Client: The target is a bacterial 1,4-alpha-glucan branching enzyme, or possibly one domain of it. The site is a set of strands and neighbouring loops that mixes hydrophobic and charged side chains. The binder is a nanobody, and numbering is sequential along each chain.

Target: MAEGKTTVDHDAIRKWVESRGGSPSRVKGTGGKSDAGLLRVDFGPAEEGLEKISWTEFFETFERNKLAFLYQDEDDSRFNKLIRRDGK

Starting nanobody: QLQLVESGGGLVQAGGSLRLSCTASGSNYDMGWFRQGPGKEREFVASIEYSNGRTYYVDSVKGRFTISRDNAKNTLYLQMNSLKSEDTAVYYCAATSGPFSNIFDHWGKGTRVTVSS

The two are predicted to dock like this:
């Protein structure tokens, strides 16, 4: 079923994003010493206002903020959002 | 402080319609609807992007539900047509808090929809 799915599995997230040509990013100007900033996924062409980061930086911030990845597991869907694991 | 308040839930017969509303009390950007049925986890229903108005729907509601927003009233809507018993759930409004944020981190308390057969 092509329902929206939620996962915290880092490998699943990476594979879903990369299989669709995406890369981990942040909103420019939002990172700091211990936090990569506002996390995004960028599917190109290069979106103004986003900076590429590593998956390591992405997942460190993802875990620090206790996030989960909402996505659609349809062939070409690029829909994704982040939600908090504690339900709100 | 962004607050989201849903309304419009109720009891409706299968095949019927309801329109849910969600009024926001502050700046909000991307918005969406989630639902939690009895004994189930919360699931995504629909969303609308702030910058371009693009909409996304879970397959089970495509063609039956329509998400929309009225920026002048700061209100999100979910028009639900051809309702089925499996649509019975508490429906939650969600929003992101900035123009570039991808996190649904603001949630309403929910409005109950019960579809009787």
């Amino acid at each position: 079923m092509a329902e929206g799915k939620t996962t915290v599995d880092h490998d699943a997230i990476r594979k879903w994003v990369e299989s669709r040509g995406g890369s981990p990013s942040r909103v420019k100007g939002t990172g700091g010493k211990s936090d990569a900033g506002l996390l995004r996924v960028d599917f190109g062409p290069a979106e103004e206002g986003l900076e590429k980061i590593s998956w390591t930086e992405f997942f460190e911030t993802f875990e620090r903020n206790k996030l989960a990845f909402l996505y659609q597991d349809e062939d070409d869907s690029r829909f994704n959002k982040l939600i908090r694991r504690d339900g709100k | 402080q962004l607050q989201l308040v849903e309304s419009g839930g109720g009891l409706v017969q299968a095949g019927g319609s309801l329109r849910l509303s969600c009024t926001a009390s502050g700046s909000n950007y991307d918005m969406g609807w989630f639902r939690q049925g009895p004994g189930k986890e919360r699931e995504f229903v629909a969303s609308i992007e702030y910058s371009n108005g693009r909409t996304y729907y879970v397959d089970s509601v495509k063609g039956r539900f329509t998400i929309s927003r009225d920026n002048a009233k700061n209100t999100l809507y979910l028009q639900m047509n051809s309702l089925k018993s499996e649509d019975t759930a508490v429906y939650y409004c969600a929003a992101t808090s900035g123009p570039f944020s991808n996190i649904f981190d603001h949630w309403g308390k929910g409005t109950r929809v019960t579809v009787s057969s």

Consultant: Every structure and outcome here is computed, with no measured affinity behind it. We compare each mutant with the parent, meaning the best design so far. At the start, the nanobody's CDR3 loop lies along a target strand, pairing backbone to backbone with target L82, while its framework aromatics cover target L70 and F79.

Client: What does F104→H do in that loop?

Consultant: It underperforms in silico. Binder F104 rests against target K81 and I83 and makes a backbone hydrogen bond with L82. The mutant has no reliable pose, so I can only infer that the smaller, more polar histidine covers those side chains poorly.

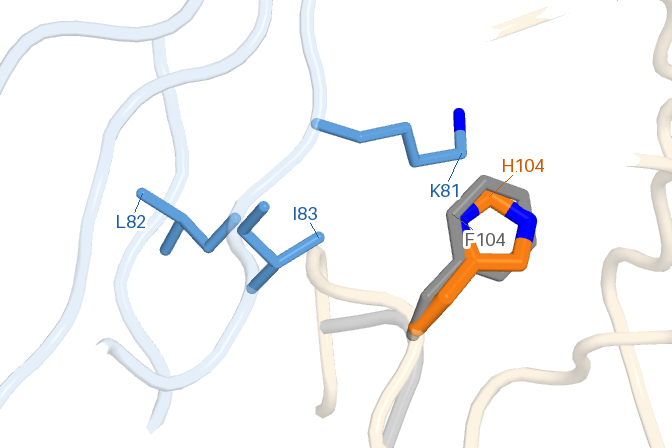
F104→H overlaid on the parent's pose near target K81, L82 and I83, with the old side chain gray, the new one orange and target residues blue. The close-ups each come from a single predicted structure, whose polar contacts are dashed; the text goes by what most predictions agree on, which may be fewer bonds.

Client: And N102→T, nearby?

Consultant: This mutant is less likely to bind, by the model. Binder N102 sits against target R40 and K81, hydrogen bonds with N80 and K81, and pairs with the L82 backbone. Threonine's placement is uncertain, but its short, branched side chain may not reach the same polar partners.

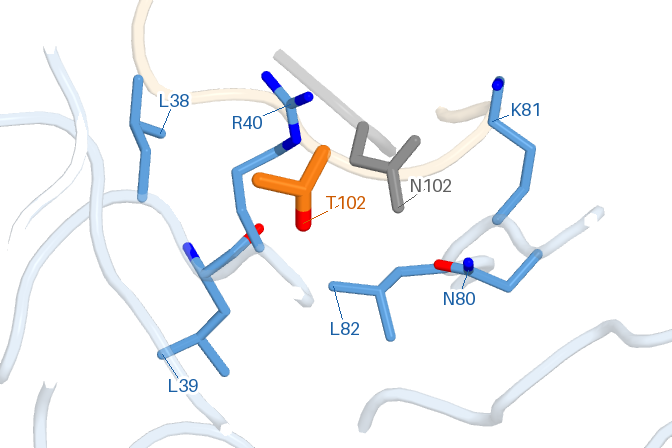
N102→T on the parent's pose, beside target R40, N80, K81 and L82.

Client: What about N102→E?

Consultant: That change is predicted to diminish binding. An acid looks complementary to target R40 and K81, yet no dependable pose emerges. Glutamate is longer than asparagine and lacks its side-chain hydrogen bond donor, and either difference could matter.

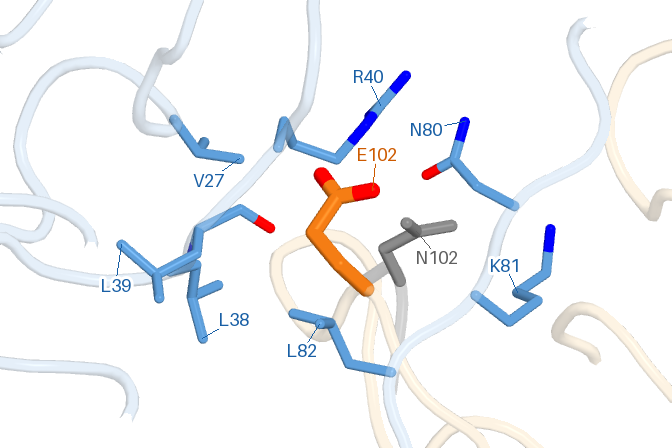
N102→E on the parent's pose, among target R40, N80, K81 and L82.

Client: How does I103→L fare?

Consultant: It outperforms the parent in silico by a wide margin and becomes the new parent. Isoleucine contacts target L67 and L82, whereas leucine contacts L82 and I83. The side chains are isomers, so shape is the likely cause: branching farther from the backbone may fit this strand better.

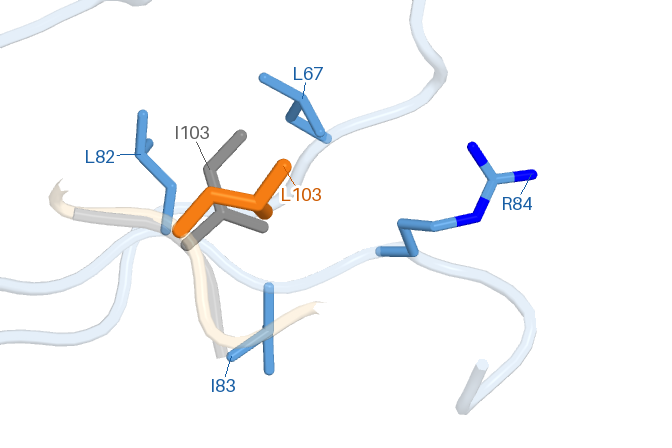
I103→L with target L67, L82, I83 and R84.

Client: What happens with F104→D?

Consultant: Binding is predicted to diminish sharply, and the mutant cannot be placed reliably. Phenylalanine covers target I83 and K81. Aspartate could in principle attract the lysine, but it probably sacrifices the nonpolar contact that isoleucine and lysine's hydrocarbon stem favor.

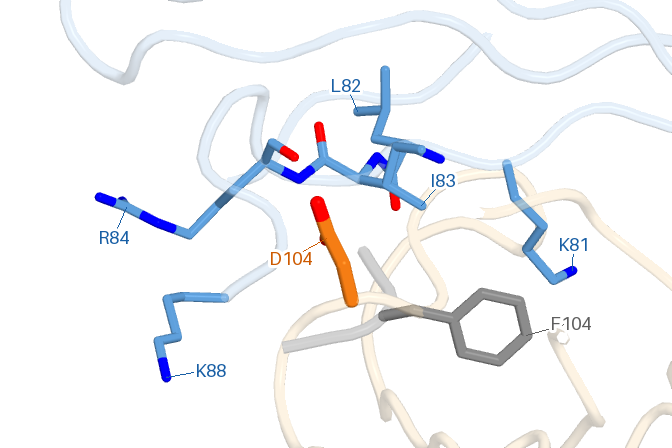
F104→D overlaid on the parent's pose, near target K81, L82 and I83.

Client: Over in CDR1, what about D30→L?

Consultant: By the model, it is far less likely to bind. Binder D30 forms a salt bridge with target K81, and the mutant has no trustworthy pose. Putting a greasy side chain at a polar spot beside the lysine's charge may be the problem.

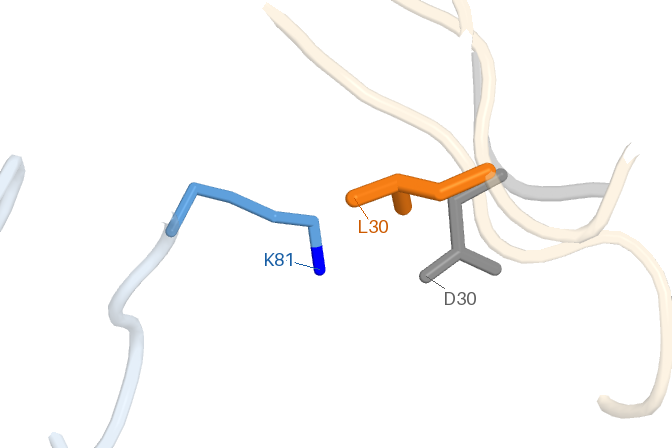
D30→L on the parent's pose, next to target K81.

Client: And N102→D?

Consultant: It underperforms in silico. Aspartate keeps the backbone pairing with target L82 and gains salt bridges to R40 and K81, but loses asparagine's hydrogen bonds to N80. I infer that charge attraction does not repay the loss of a well-placed amide.

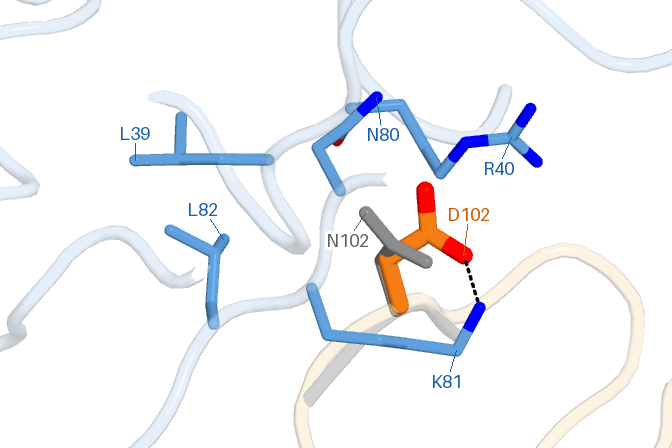
N102→D among target R40, N80, K81 and L82.

Client: How about N102→Y?

Consultant: The change is predicted to diminish binding greatly. Asparagine fits among target R40, N80 and K81, while the tyrosine mutant finds no convincing pose. Its ring is plausibly too bulky for that space.

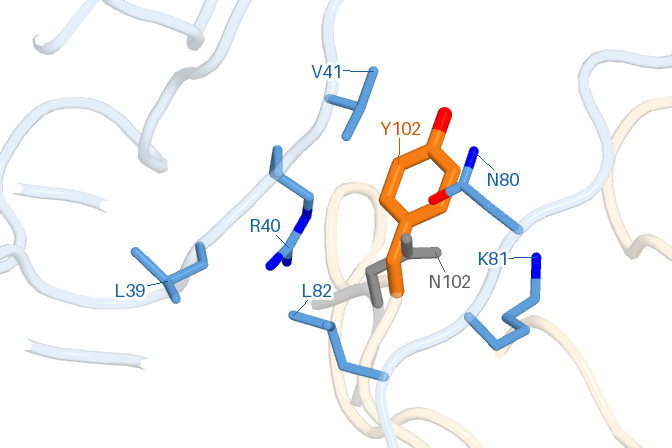
N102→Y with target L39, R40, N80, K81 and L82.

Client: What does F100→Y do, earlier in CDR3?

Consultant: Predicted binding is about unchanged, so the parent stays. Both rings touch target V27, and the binder backbone still hydrogen bonds to target R40. Tyrosine gives up contacts with target E48 and G49 at no evident cost.

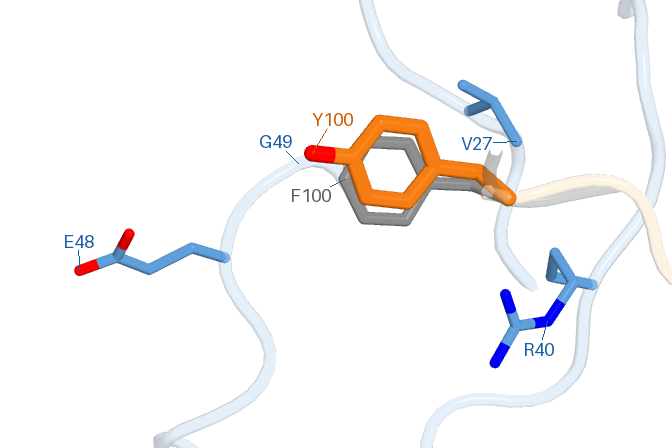
F100→Y near target V27, R40, E48 and G49.

Client: And S97→G?

Consultant: This change is predicted to boost binding, and it is carried forward. Neither residue makes lasting contact with the target, so contacts do not explain the gain. Glycine may let CDR3 adopt a more favorable bend, though that is conjecture.

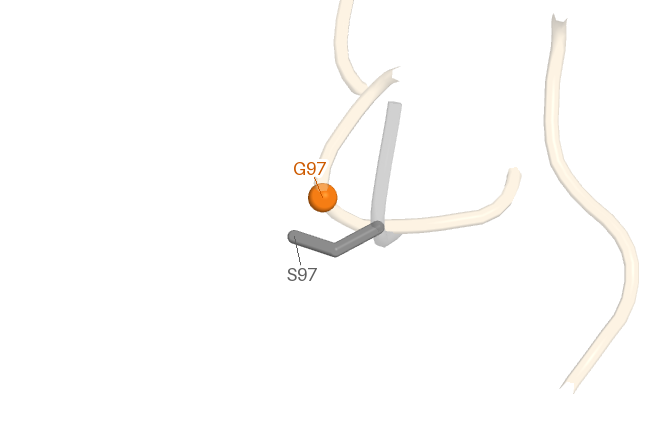
S97→G, with no target residue near enough to draw.

Client: What comes of D30→S?

Consultant: It performs on a par with the parent in silico, and D30 stays. Serine only grazes target K81, losing the salt bridge, while binder L103 picks up contact with target R84. Considered alongside the leucine mutant, this suggests that being small and polar matters more here than being charged.

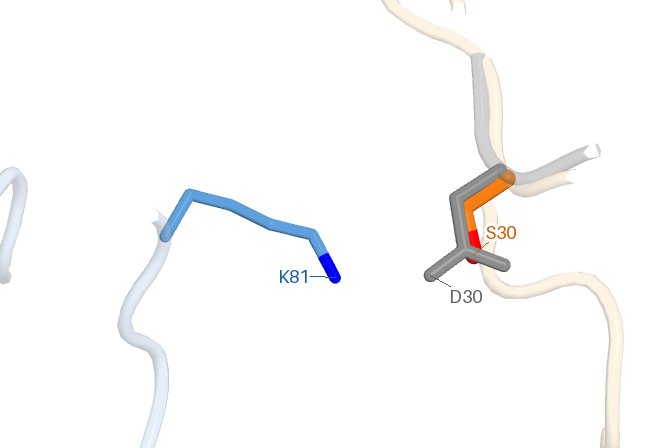
D30→S beside target K81.

Client: What about D105→E, at the base of CDR3?

Consultant: The mutant is about as likely to bind, by the model, and is not kept. Aspartate brushes target K88, and glutamate brushes target R84 instead. Neither acid seems engaged enough to matter much.

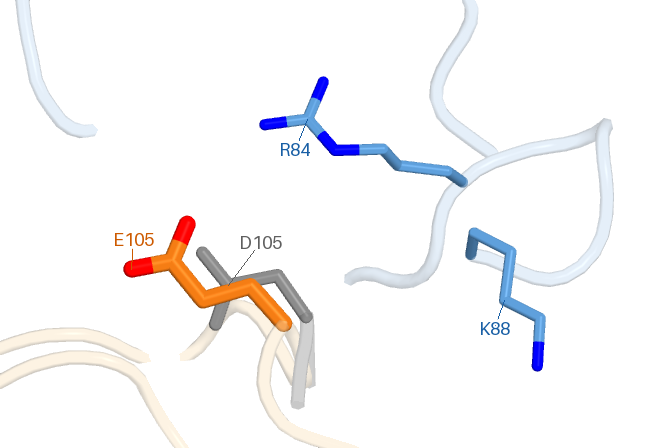
D105→E with target R84 and K88.

Client: How does N102→Q compare?

Consultant: It underperforms badly in silico. Glutamine still lies against target R40 and K81 and pairs with the L82 backbone, but it hydrogen bonds to K81 in place of N80. Binder S47 also loses contact with target F79. The extra methylene probably pushes the amide out of position.

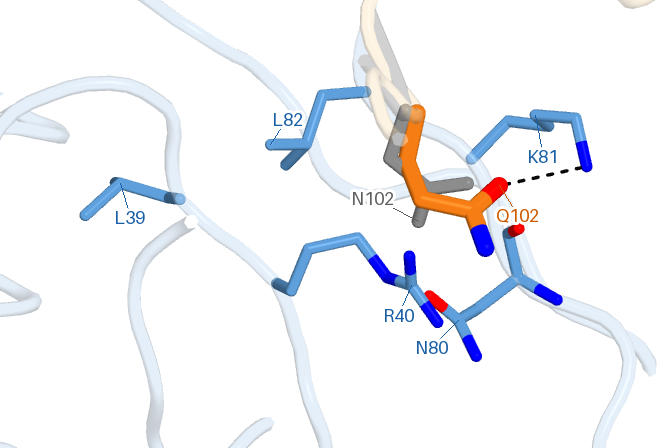
N102→Q among target R40, N80, K81 and L82.

Client: And F100→L?

Consultant: That mutant is more likely to bind, by the model, and becomes the parent. In the preceding parent, phenylalanine leans on target V27; leucine contacts V27, G49 and L50, and its backbone keeps the hydrogen bond to target R40. A branched aliphatic side chain may nestle into this patch better than a flat ring.

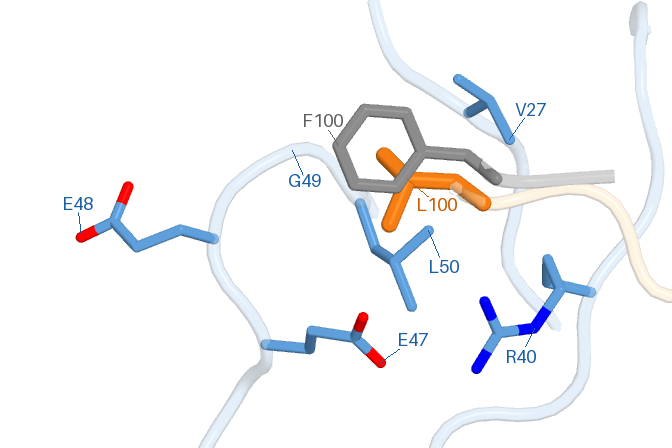
F100→L near target V27, R40, G49 and L50.

Client: In the framework, what does S47→D do?

Consultant: It leaves predicted binding much the same, so S47 remains. Aspartate retains serine's contact with target F79 and adds a salt bridge to target K81. The cost of stripping water from the charges may cancel their attraction.

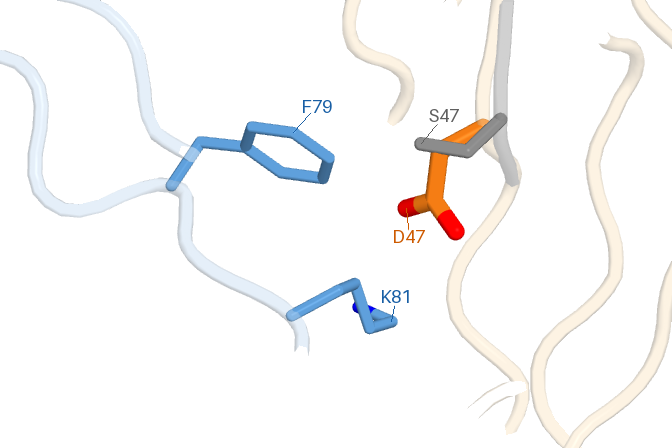
S47→D beside target F79 and K81.

Client: What about L103→D?

Consultant: It is predicted to diminish binding severely. Leucine lies against target L82 and I83, and with aspartate no reliable pose is found. A charged group is presumably a poor partner for these nonpolar side chains.

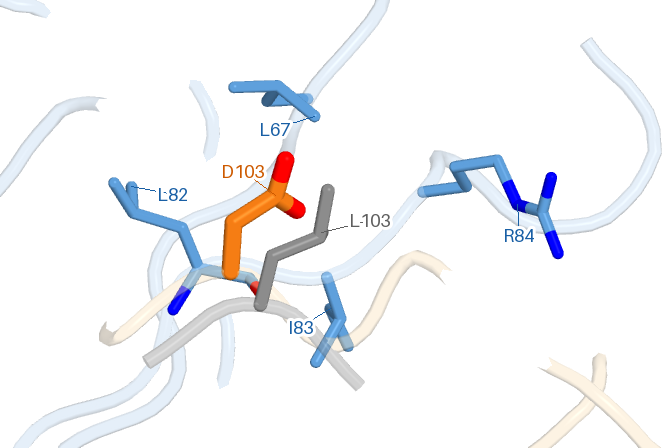
L103→D with target L67, L82, I83 and R84.

Client: And L103→F?

Consultant: By the model, this mutant is much less likely to bind. Phenylalanine keeps the contacts with target L82 and I83 and adds L67 and R84. Meanwhile, binder W107 gains contact with target I83 but loses its hydrogen bond to the target K88 backbone. The ring may distort the surrounding fit even as it touches more of the target.

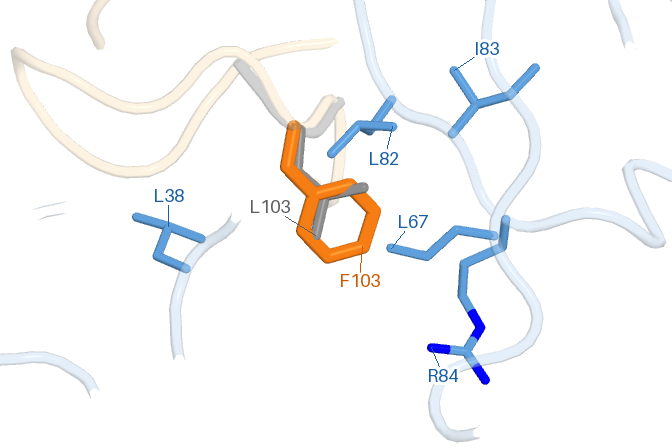
L103→F near target L67, L82, I83 and R84.

Client: How does L103→V do?

Consultant: It underperforms heavily in silico. Valine still touches target L82 but loses I83. Being shorter and branched next to the backbone, it probably cannot fill the space that leucine occupies.

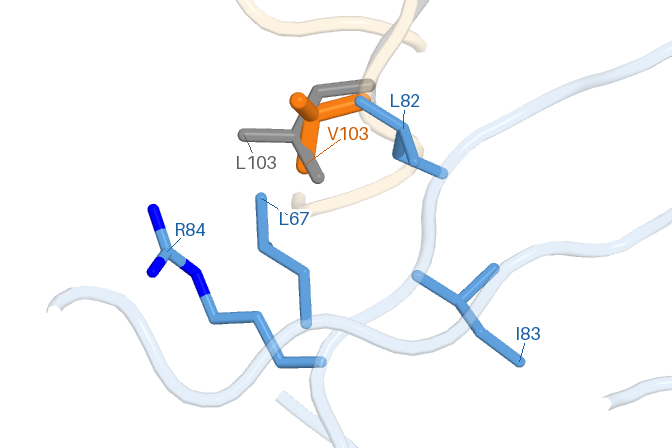
L103→V beside target L67, L82, I83 and R84.

Client: What about L103→I?

Consultant: Restoring the starting residue is predicted to diminish binding greatly, so leucine stays. Isoleucine touches target L67, L82 and R84 but misses I83. This agrees with the earlier swap in the other direction and again points to where the side chain branches.

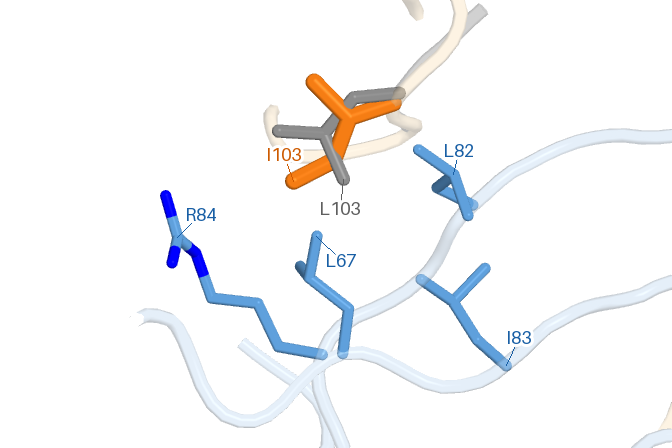
L103→I with target L67, L82, I83 and R84.

Client: Which design is best overall?

Consultant: The one carrying I103→L, S97→G and F100→L. It far outperforms the starting nanobody in silico, and its interface is predicted with confidence.

Final nanobody: QLQLVESGGGLVQAGGSLRLSCTASGSNYDMGWFRQGPGKEREFVASIEYSNGRTYYVDSVKGRFTISRDNAKNTLYLQMNSLKSEDTAVYYCAATGGPLSNLFDHWGKGTRVTVSS

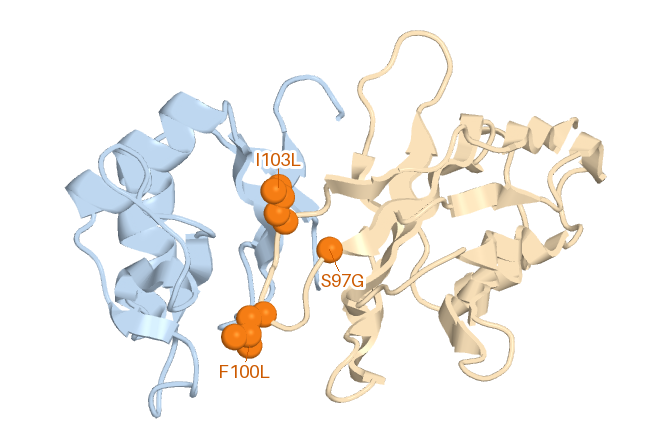
The whole final complex, with the target pale blue, the binder pale orange and the side chains that differ from the start as orange spheres.

Client: So what does this target want from a binder?

Consultant: The predictions favor a CDR3 that pairs with the backbone of target L82 through binder positions 102 and 104, with closely fitted side chains along that stretch. At 102 they favor asparagine, whose short amide reaches target N80. At 103 they favor leucine against target L82 and I83, and at 104 phenylalanine over target K81 and I83.

Binder position 100 accepts either aromatic tried but does best with leucine, which meets target V27, G49 and L50. Glycine is preferred at binder 97, for reasons the contacts do not reveal, and a small polar residue suits binder 30. The binder's F34, F44 and Y56 cover the patch formed by target L70 and F79, though no mutant tests their importance.

The predictions argue against leucine at binder 30, polar or charged replacements at 104, and any of the tested departures from asparagine at 102. At 103, they disfavor an acid, an aromatic ring or branching next to the backbone. Added salt bridges bring no predicted gain at 47 or 102, so shape and hydrogen bond placement appear to be better guides at this site than charge alone.